Biochemist: The target is a DUF4296 domain-containing protein: MVQRLAVLGLAVLIIAGCKKQEQTKFTPPPDGKVTKELADKYIKAAKALELAIVRHQTYIRDFMRRFKIDSLSQLQDTAFIREHPEVMDAWQRLQRRWKEAEQDAYRRAGLTEDAFNWIGMALTDTINADIREYVQKALTAE

The starting binder is a nanobody, numbered sequentially along its chain: QVQLVESGGGLVQVGGSLRLSCVVSGSFSRSLTIGWYRQAPGKRREMVADIDPFGFTNYAGSVKGRFTISRDNAKKTSYLQMNNVKPEDTGVYYCRLFRFLDYWGQGTQVTVSS

The predicted pose of the binder on its target:
């Protein structure tokens, strides 16, 4: 949910021209059950995303240090944006880097983004309680 | 075995301030989003605020400018600072940890009295 808030605001712009891959449409299982195969792919994607997020937090910290930014809310200040185009250029490259890492995590796990999101929602359904426990153990094992 | 424990609820006068805390025990990933939700009697549970792993925050319109969410990953804790509270802020406040799986706390009661 959260990763969509930061990204969705921009992704609407230039969809049509981008090449694509991964445009295979995901069709949810009609019985709503998450198979072990889907669960294993979900686990793989989630673990890759966790690593990517931790790395990206480091890039954000380094960016803030380099440009002497105390709070990311400064990037929403209209006057600051106008006066510091070099900071905004660097920030935009950072956001593109995150988007690429996110999509790579889905792709390498063999999922579309739609499939990943469906599985996450389906795991909250009681029909999937056993497979949810399997996923939970895998994601919280150290 | 991830558990969320809220604290800091209680009685607060209109216009006052209160700080809620949510401590995560067990495996914690700083890659998860932390949210605060509330439920008044007879109403649906509604989002109050959330904070993503990168520090971006979202607020319900009714609390924007009055409430501030923060997180301290080293302490596995999220805070909800509630300022200038109003009677409609009364309810049970729940901490939620989510992204890959959903985890909810037990809730802490906040009562705003005049």
């Amino acid at each position: 949910m959260v990763q969509r808030l930061a990204v969705l605001g921009l992704a609407v712009l230039i969809i049509a021209g981008c090449k694509k891959q991964e445009q295979t449409k995901f069709t949810p299982p009609p019985d709503g059950k998450v198979t072990k195969e889907l669960a294993d792919k979900y686990i793989k994607a989630a673990k890759a995303l966790e690593l990517a997020i931790v790395r990206h937090q480091t890039y954000i910290r380094d960016f803030m240090r380099r440009f002497k930014i105390d709070s990311l809310s400064q990037l929403q200040d209209t006057a600051f944006i106008r006066e510091h185009p070099e900071v905004m250029d660097a920030w935009q490259r950072l956001q593109r880097r995150w988007k690429e890492a996110e999509q790579d995590a889905y792709r390498r796990a063999g999922l579309t983004e739609d499939a990943f999101n469906w599985i996450g929602m389906a795991l909250t359904d009681t029909i999937n309680a056993d497979i949810r426990e399997y996923v939970q153990k895998a994601l919280t094992a150290e | 075995q991830v558990q969320l424990v809220e604290s800091g609820g209680g009685l607060v006068q209109v216009g006052g301030s209160l700080r809620l805390s949510c401590v995560v025990s067990g495996s914690f990933s700083r890659s998860l989003t932390i949210g605060w939700y509330r439920q008044a009697p007879g109403k649906r549970r509604e989002m109050v605020a959330d904070i993503d792993p990168f520090g971006f925050t979202n607020y319900a319109g009714s609390v924007k400018g009055r409430f501030t969410i923060s997180r301290d990953n080293a302490k596995k804790t999220s805070y909800l600072q509630m300022n200038n509270v109003k009677p409609e802020d009364t309810g049970v406040y729940y901490c939620r940890l989510f992204r890959f799986l959903d985890y909810w706390g037990q809730g802490t009661q906040v009562t705003v009295s005049s």

Structural biologist: All structures and binding effects here are computed predictions, not experimental measurements.

Biochemist: The first variant pairs p.Phe98Leu with p.Leu101Phe in CDR3. Binder Phe98 has no steady target contact, while Leu101 rests against target Arg132, Gln136 and Leu139. Does the pair favour or disfavour binding?

Structural biologist: It strongly disfavours predicted binding, so the starting design remains our baseline. No reliable pose emerges. A rigid ring may fit poorly at 101, or shrinking residue 98 may unsettle the loop, but the effects cannot be separated.

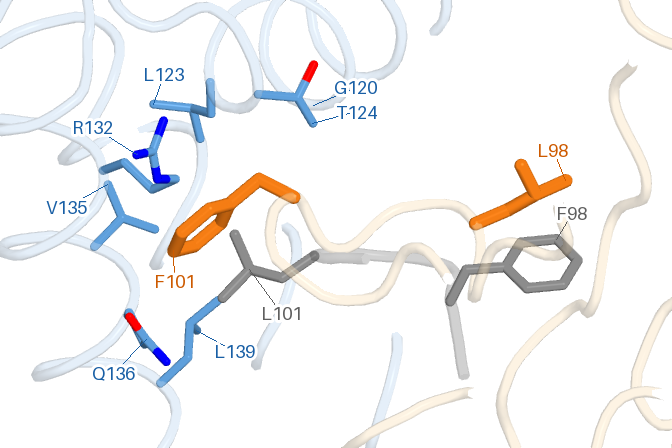
Binder p.Leu101Phe and p.Phe98Leu, with old side chains gray, new ones orange, and target residues, including Arg132, Gln136 and Leu139, blue. Throughout, dashed lines are the polar contacts of just the one model drawn; only those that persist from model to model count as bonds in the text.

Biochemist: In CDR1, binder Arg30 touches target Val54 and Gln57, hydrogen bonding to the latter through both backbone and side chain. Does p.Arg30Pro undermine what the baseline does well?

Structural biologist: Yes, predicted binding weakens, and Arg30 stays. The binder's placement becomes uncertain. Proline lacks an amide hydrogen and restricts the backbone, which could distort the loop beside target Gln57.

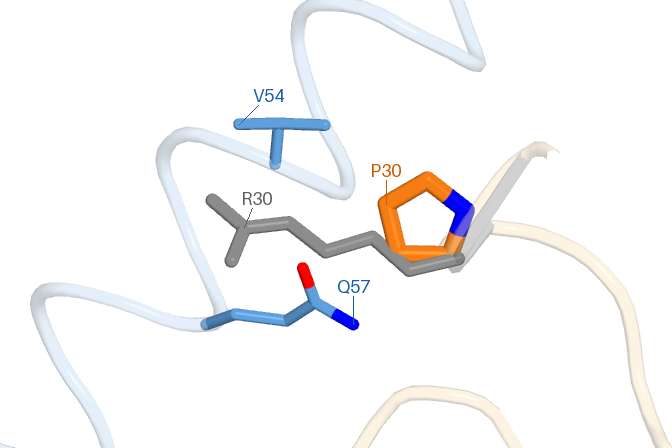
Binder p.Arg30Pro with target Val54 and Gln57.

Biochemist: In CDR2, binder Phe54 nestles among target Ile53, His56, Gln57, Ile60 and Trp98, while binder Asn58 has no consistent partner. Does the variant with p.Phe54Leu and p.Asn58Trp bind less well than the baseline?

Structural biologist: Yes, it is predicted to bind far less well and is dropped. There is no dependable pose to inspect. Leucine may cover that largely hydrophobic patch less fully than an aromatic ring, though the bulky tryptophan could also be responsible.

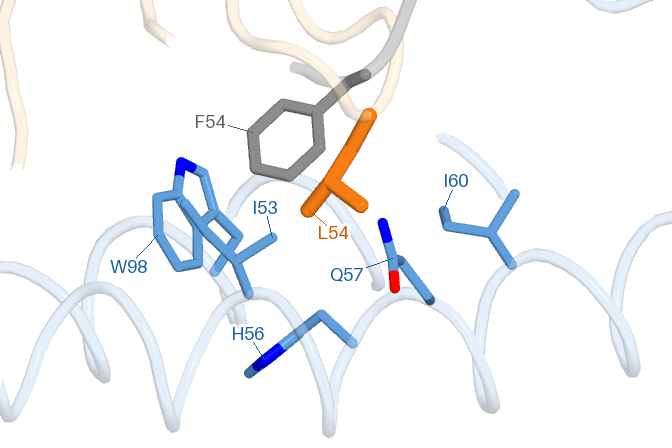
Binder p.Phe54Leu with target Ile53, His56, Gln57, Ile60 and Trp98.

Biochemist: Binder Pro53 lies against target Ile53, and its backbone, like that of binder Arg30, hydrogen bonds to target Gln57. Do p.Arg30Gly and p.Pro53Leu together make the binder less effective?

Structural biologist: Yes, much less effective in the prediction, and neither is kept. The complex has no convincing arrangement. Introducing glycine and removing proline both free the backbone, so the loops meeting target Gln57 may lose their shape.

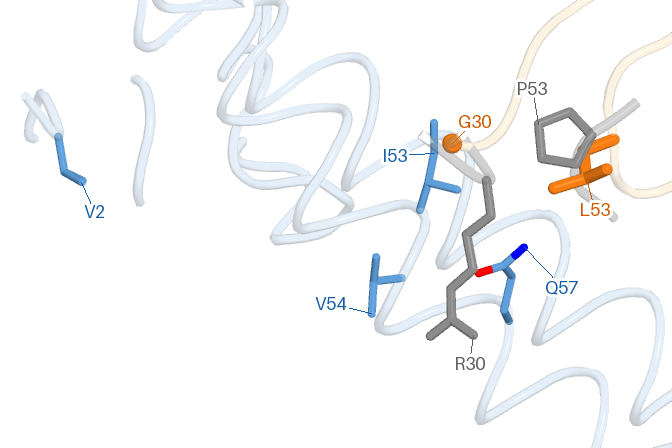
Binder p.Pro53Leu and p.Arg30Gly with target Ile53, Val54 and Gln57.

Biochemist: How does predicted affinity change with p.Arg30Ser, which shortens the binder side chain that reaches target Val54 and Gln57?

Structural biologist: It holds about steady, and the baseline is unchanged. Serine retains only the backbone hydrogen bond to target Gln57. Alongside the proline result, this suggests that backbone geometry matters more here than arginine's side-chain contacts.

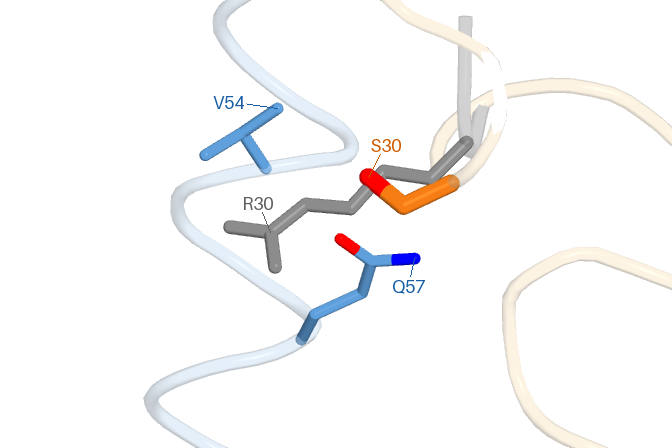
Binder p.Arg30Ser with target Val54 and Gln57.

Biochemist: Binder Asp52, in CDR2, makes no lasting contact with the target. Is p.Asp52Ile favourable or unfavourable for binding?

Structural biologist: It is predicted to be highly unfavourable, so Asp52 stays. No trustworthy pose results, and direct contacts do not explain the loss. Aspartate often stabilises turns by hydrogen bonding to nearby backbone, so it may support the loop carrying binder Pro53 and Phe54.

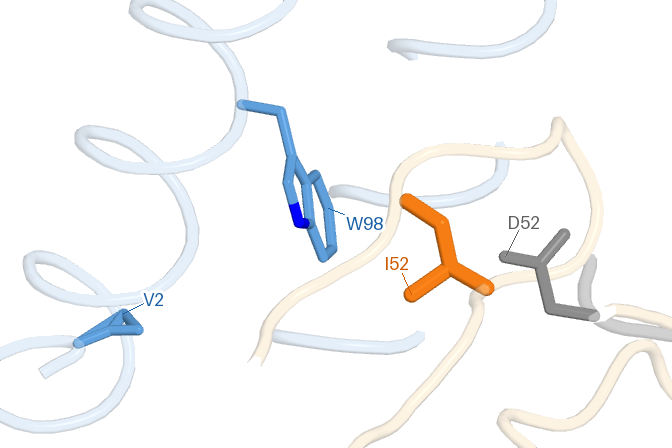
Binder p.Asp52Ile with target Val2 and Trp98.

Biochemist: Take p.Arg30Gln with p.Asp52Leu, replacing the binder arginine that meets target Val54 and Gln57 and that same noncontacting aspartate. Do they undermine the baseline?

Structural biologist: Yes, modelled binding suffers badly, and both are discarded. The binding geometry is unresolved. Since position 30 tolerates serine and position 52 fares poorly with isoleucine, another hydrophobic replacement for aspartate is the likelier cause, although this variant does not isolate it.

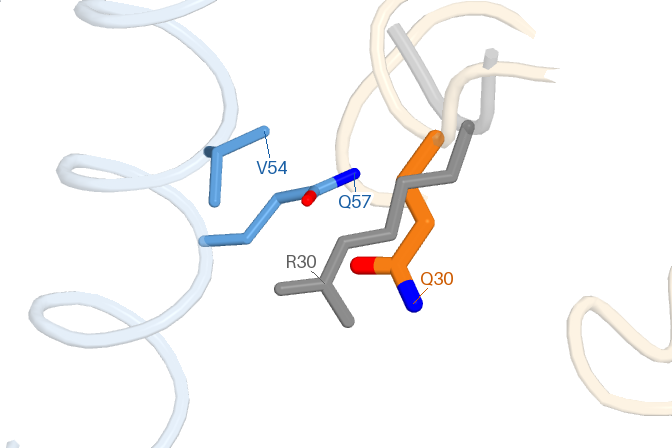
Binder p.Arg30Gln, laid onto the baseline pose, with target Val54 and Gln57.

Biochemist: Binder Ser29 hydrogen bonds to target Glu50, and binder Asp102 makes a backbone hydrogen bond to target Arg132. Does a variant carrying p.Ser29Asn and p.Asp102Trp bind less well?

Structural biologist: Yes, its computed binding is far poorer, so the baseline stands. It cannot be placed with confidence. Asparagine may miss serine's hydrogen bond, while tryptophan adds bulk and removes a negative charge near target Arg132. Either could hurt.

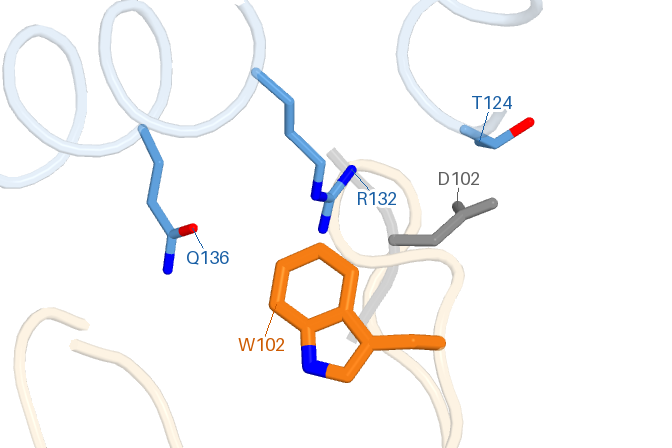
Binder p.Asp102Trp, laid onto the baseline pose, with target Thr124, Arg132 and Gln136.

Biochemist: Binder Phe56, in CDR2, sits against target Leu72 and Trp91. Does p.Phe56Trp render the binder less effective?

Structural biologist: No, it is predicted to bind more effectively and becomes the baseline. Tryptophan keeps those contacts and reaches target Gln76, which also gains a backbone hydrogen bond from binder Thr57. The larger ring probably fills this patch better while preserving its aromatic packing.

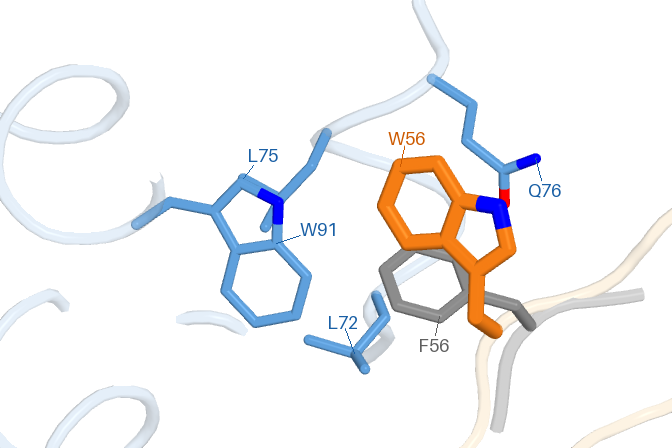
Binder p.Phe56Trp with target Leu72, Leu75, Gln76 and Trp91.

Biochemist: On that baseline, p.Pro53Leu alone replaces the binder proline that touches target Ile53 and hydrogen bonds to target Gln57. What happens to predicted affinity?

Structural biologist: It falls sharply, and Pro53 is retained. Again no credible pose appears, this time without any change at binder position 30. Proline's compact ring may hold the turn that presents binder Phe54 to the target helix.

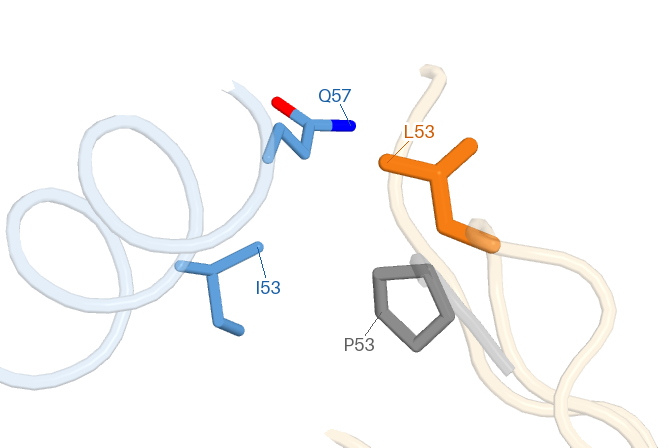
Binder p.Pro53Leu with target Ile53 and Gln57.

Biochemist: Binder Ser31 contacts target Glu50 and Ile53, and in this baseline binder Arg99 forms a salt bridge with target Glu102. Do p.Ser31Arg and p.Arg99Glu together favour or disfavour binding?

Structural biologist: They heavily disfavour it in the model, and neither carries forward. Binder Arg31 keeps serine's contacts and adds a salt bridge to target Glu50, but binder Glu99 loses the existing bridge and touches target Val7. The pose shifts, bringing binder Ser27 onto target Thr140 and taking binder Asp102 off target Thr124. Charge reversal near target Glu102, or crowding at binder position 31, may outweigh the gains.

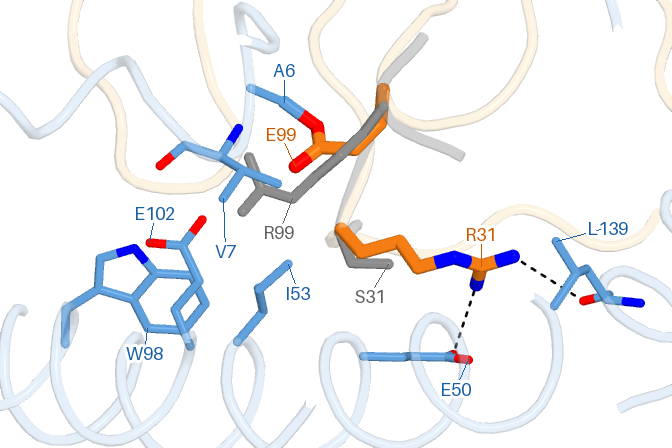
Binder p.Arg99Glu and p.Ser31Arg with target Val7, Glu50, Ile53 and Glu102.

Biochemist: Consider p.Ser31Val with p.Thr33Ser in CDR1. Binder Ser31 meets target Glu50 and Ile53, whereas binder Thr33 has no regular target contact. Does this undermine the baseline's strengths?

Structural biologist: No, it builds on them, with better predicted binding, and both join the baseline. Valine touches the same residues as serine. Binder Arg99 gains a backbone hydrogen bond to target Tyr42, and binder Phe100 reaches target Ile53. A small hydrophobic group plausibly suits that isoleucine better than a hydroxyl does, but neither substitution can take sole credit.

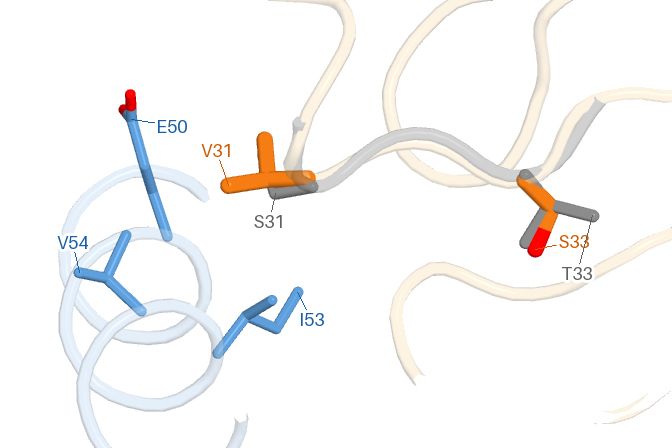
Binder p.Ser31Val and p.Thr33Ser with target Glu50, Ile53 and Val54.

Biochemist: Neither Leu32 nor Phe98 of the binder steadily touches the target. Does the variant with p.Leu32Tyr and p.Phe98Trp bind less well than this baseline?

Structural biologist: No, it is expected to bind better, and both are carried forward. Neither new residue makes steady contact, but the pose moves. Binder Ser27 meets target Thr140, binder Ser29 hydrogen bonds to target Glu50, and binder Arg30 settles against target Gln57. The contacts just gained by binder Arg99 and Phe100 disappear, as does one between binder Asp102 and target Thr124. The larger aromatics may reshape the loops indirectly, though this exchange of contacts does not clearly explain the gain.

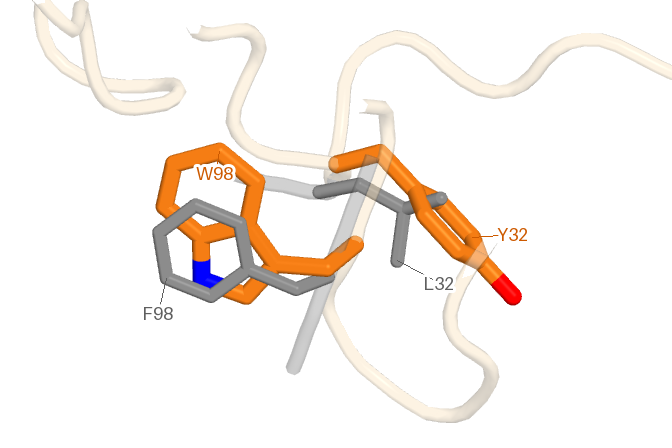
Binder p.Phe98Trp and p.Leu32Tyr, with no target residue close enough to be drawn.

Biochemist: Binder Gly55 only grazes target Leu72. Binder Phe100 sits among target Tyr42, Ala46, Leu49, Glu50, Phe116 and Leu139, with a backbone hydrogen bond to that tyrosine. Do p.Gly55Val and p.Phe100Met make the binder less effective?

Structural biologist: Yes, predicted binding is much weaker, and the baseline stays. Binder Val55 finds no steady partner. Methionine keeps the backbone bond but loses packing against target Tyr42, Phe116 and Leu139, and binder Tyr103 loses its hydrogen bond and packing with target Gln136. A flexible chain probably fills this pocket less well than a ring, and valine may also strain the CDR2 turn.

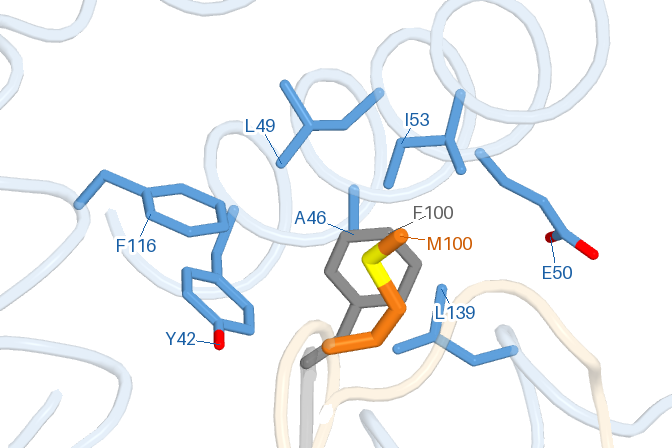
Binder p.Phe100Met with target Tyr42, Ala46, Leu49, Glu50, Phe116 and Leu139.

Biochemist: With p.Phe54Gln and p.Phe100Ile, the binder gives up the ring lying between target Ile53, Ile60 and Trp98, and the ring in the target's Tyr42 and Phe116 pocket. How does predicted affinity respond?

Structural biologist: It drops steeply, so both phenylalanines remain. Binder Gln54 touches only target His56, with a hydrogen bond, while binder Ile100 keeps the backbone bond but packs against only target Ala46. Binder Arg30, Val31 and Trp56 also lose contacts. Gains elsewhere, including a salt bridge from binder Arg99 to target Glu102, apparently cannot replace broad aromatic packing, though each substitution's share is unknown.

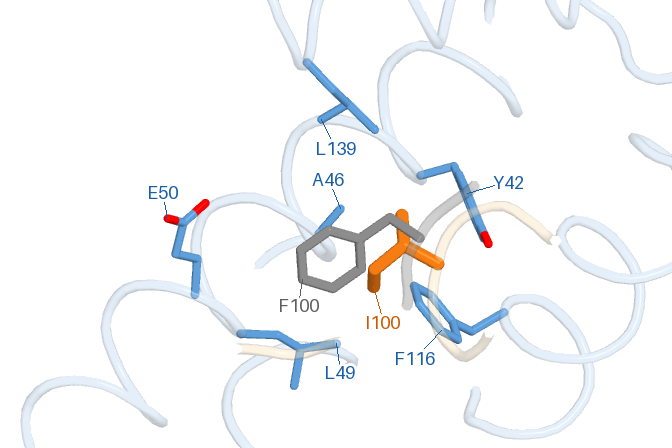
Binder p.Phe100Ile with target Tyr42, Ala46, Leu49, Glu50, Phe116 and Leu139.

Biochemist: Binder Val31 rests on target Glu50 and Ile53, and binder Phe100 occupies that same pocket. Does combining p.Val31Asn with p.Phe100Met favour or disfavour binding?

Structural biologist: It disfavours predicted binding, and neither is adopted. Asparagine keeps valine's contacts and adds hydrogen bonds to target Glu50 and Gln57. Methionine retains the backbone bond but packs against only target Ala46 and Glu50. Binder Ser27 leaves target Thr140, and binder Ser29 and Arg30 lose hydrogen bonds. The new polar contacts may merely displace existing ones while the pocket goes underfilled.

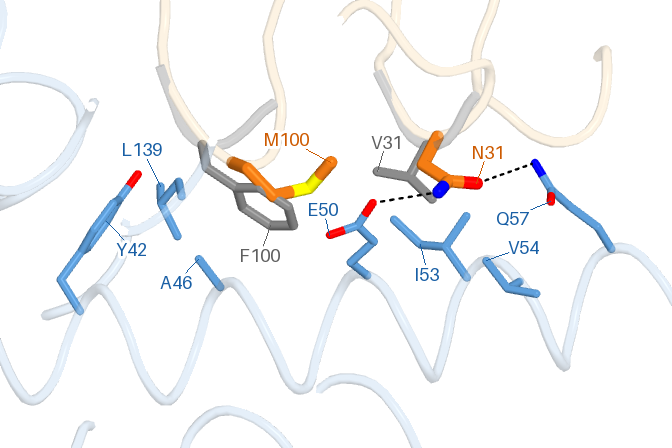
Binder p.Phe100Met and p.Val31Asn with target Tyr42, Ala46, Glu50, Ile53 and Gln57.

Biochemist: Which design comes out best overall?

Structural biologist: The one carrying p.Ser31Val, p.Leu32Tyr, p.Thr33Ser, p.Phe56Trp and p.Phe98Trp. Its interface is confidently modelled, and it is predicted to bind far better than the start: QVQLVESGGGLVQVGGSLRLSCVVSGSFSRVYSIGWYRQAPGKRREMVADIDPFGWTNYAGSVKGRFTISRDNAKKTSYLQMNNVKPEDTGVYYCRLWRFLDYWGQGTQVTVSS

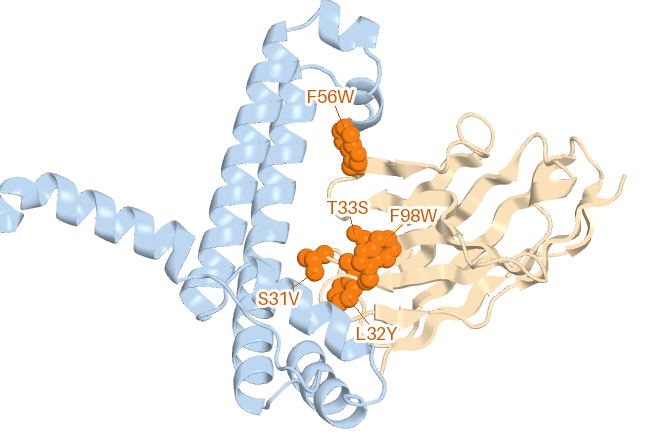
The whole final complex, with the target pale blue, the binder pale orange and side chains that differ from the start as orange spheres.

Biochemist: What does this target want from a binder?

Structural biologist: The predictions favour aromatic side chains on its largely hydrophobic helical patches. Binder Phe54 covers target Ile53, Ile60 and Trp98; binder Trp56 meets target Leu72, Leu75, Gln76 and Trp91; and binder Phe100 fills the pocket around target Tyr42, Leu49 and Phe116. Only the benefit of Trp56 is isolated, as the case for the phenylalanines rests on paired substitutions.

Around these, they favour keeping binder Asp52 and Pro53, probably for loop shape, along with hydrogen bonds to target Tyr42, Glu50, Gln57, Gln76, Arg132 and Gln136. In the binder, small hydrophobic Val31 is favoured together with Ser33, as are the supporting aromatics Tyr32 and Trp98 as a pair, while position 30 accepts arginine or serine.

They argue against proline at binder position 30, branched hydrophobic residues at 52 and leucine at 53. Less certainly, they discourage reversing the charge at 99, placing bulky rings at 101 or 102, and giving up the rings at 54 and 100, even when new polar contacts appear in exchange.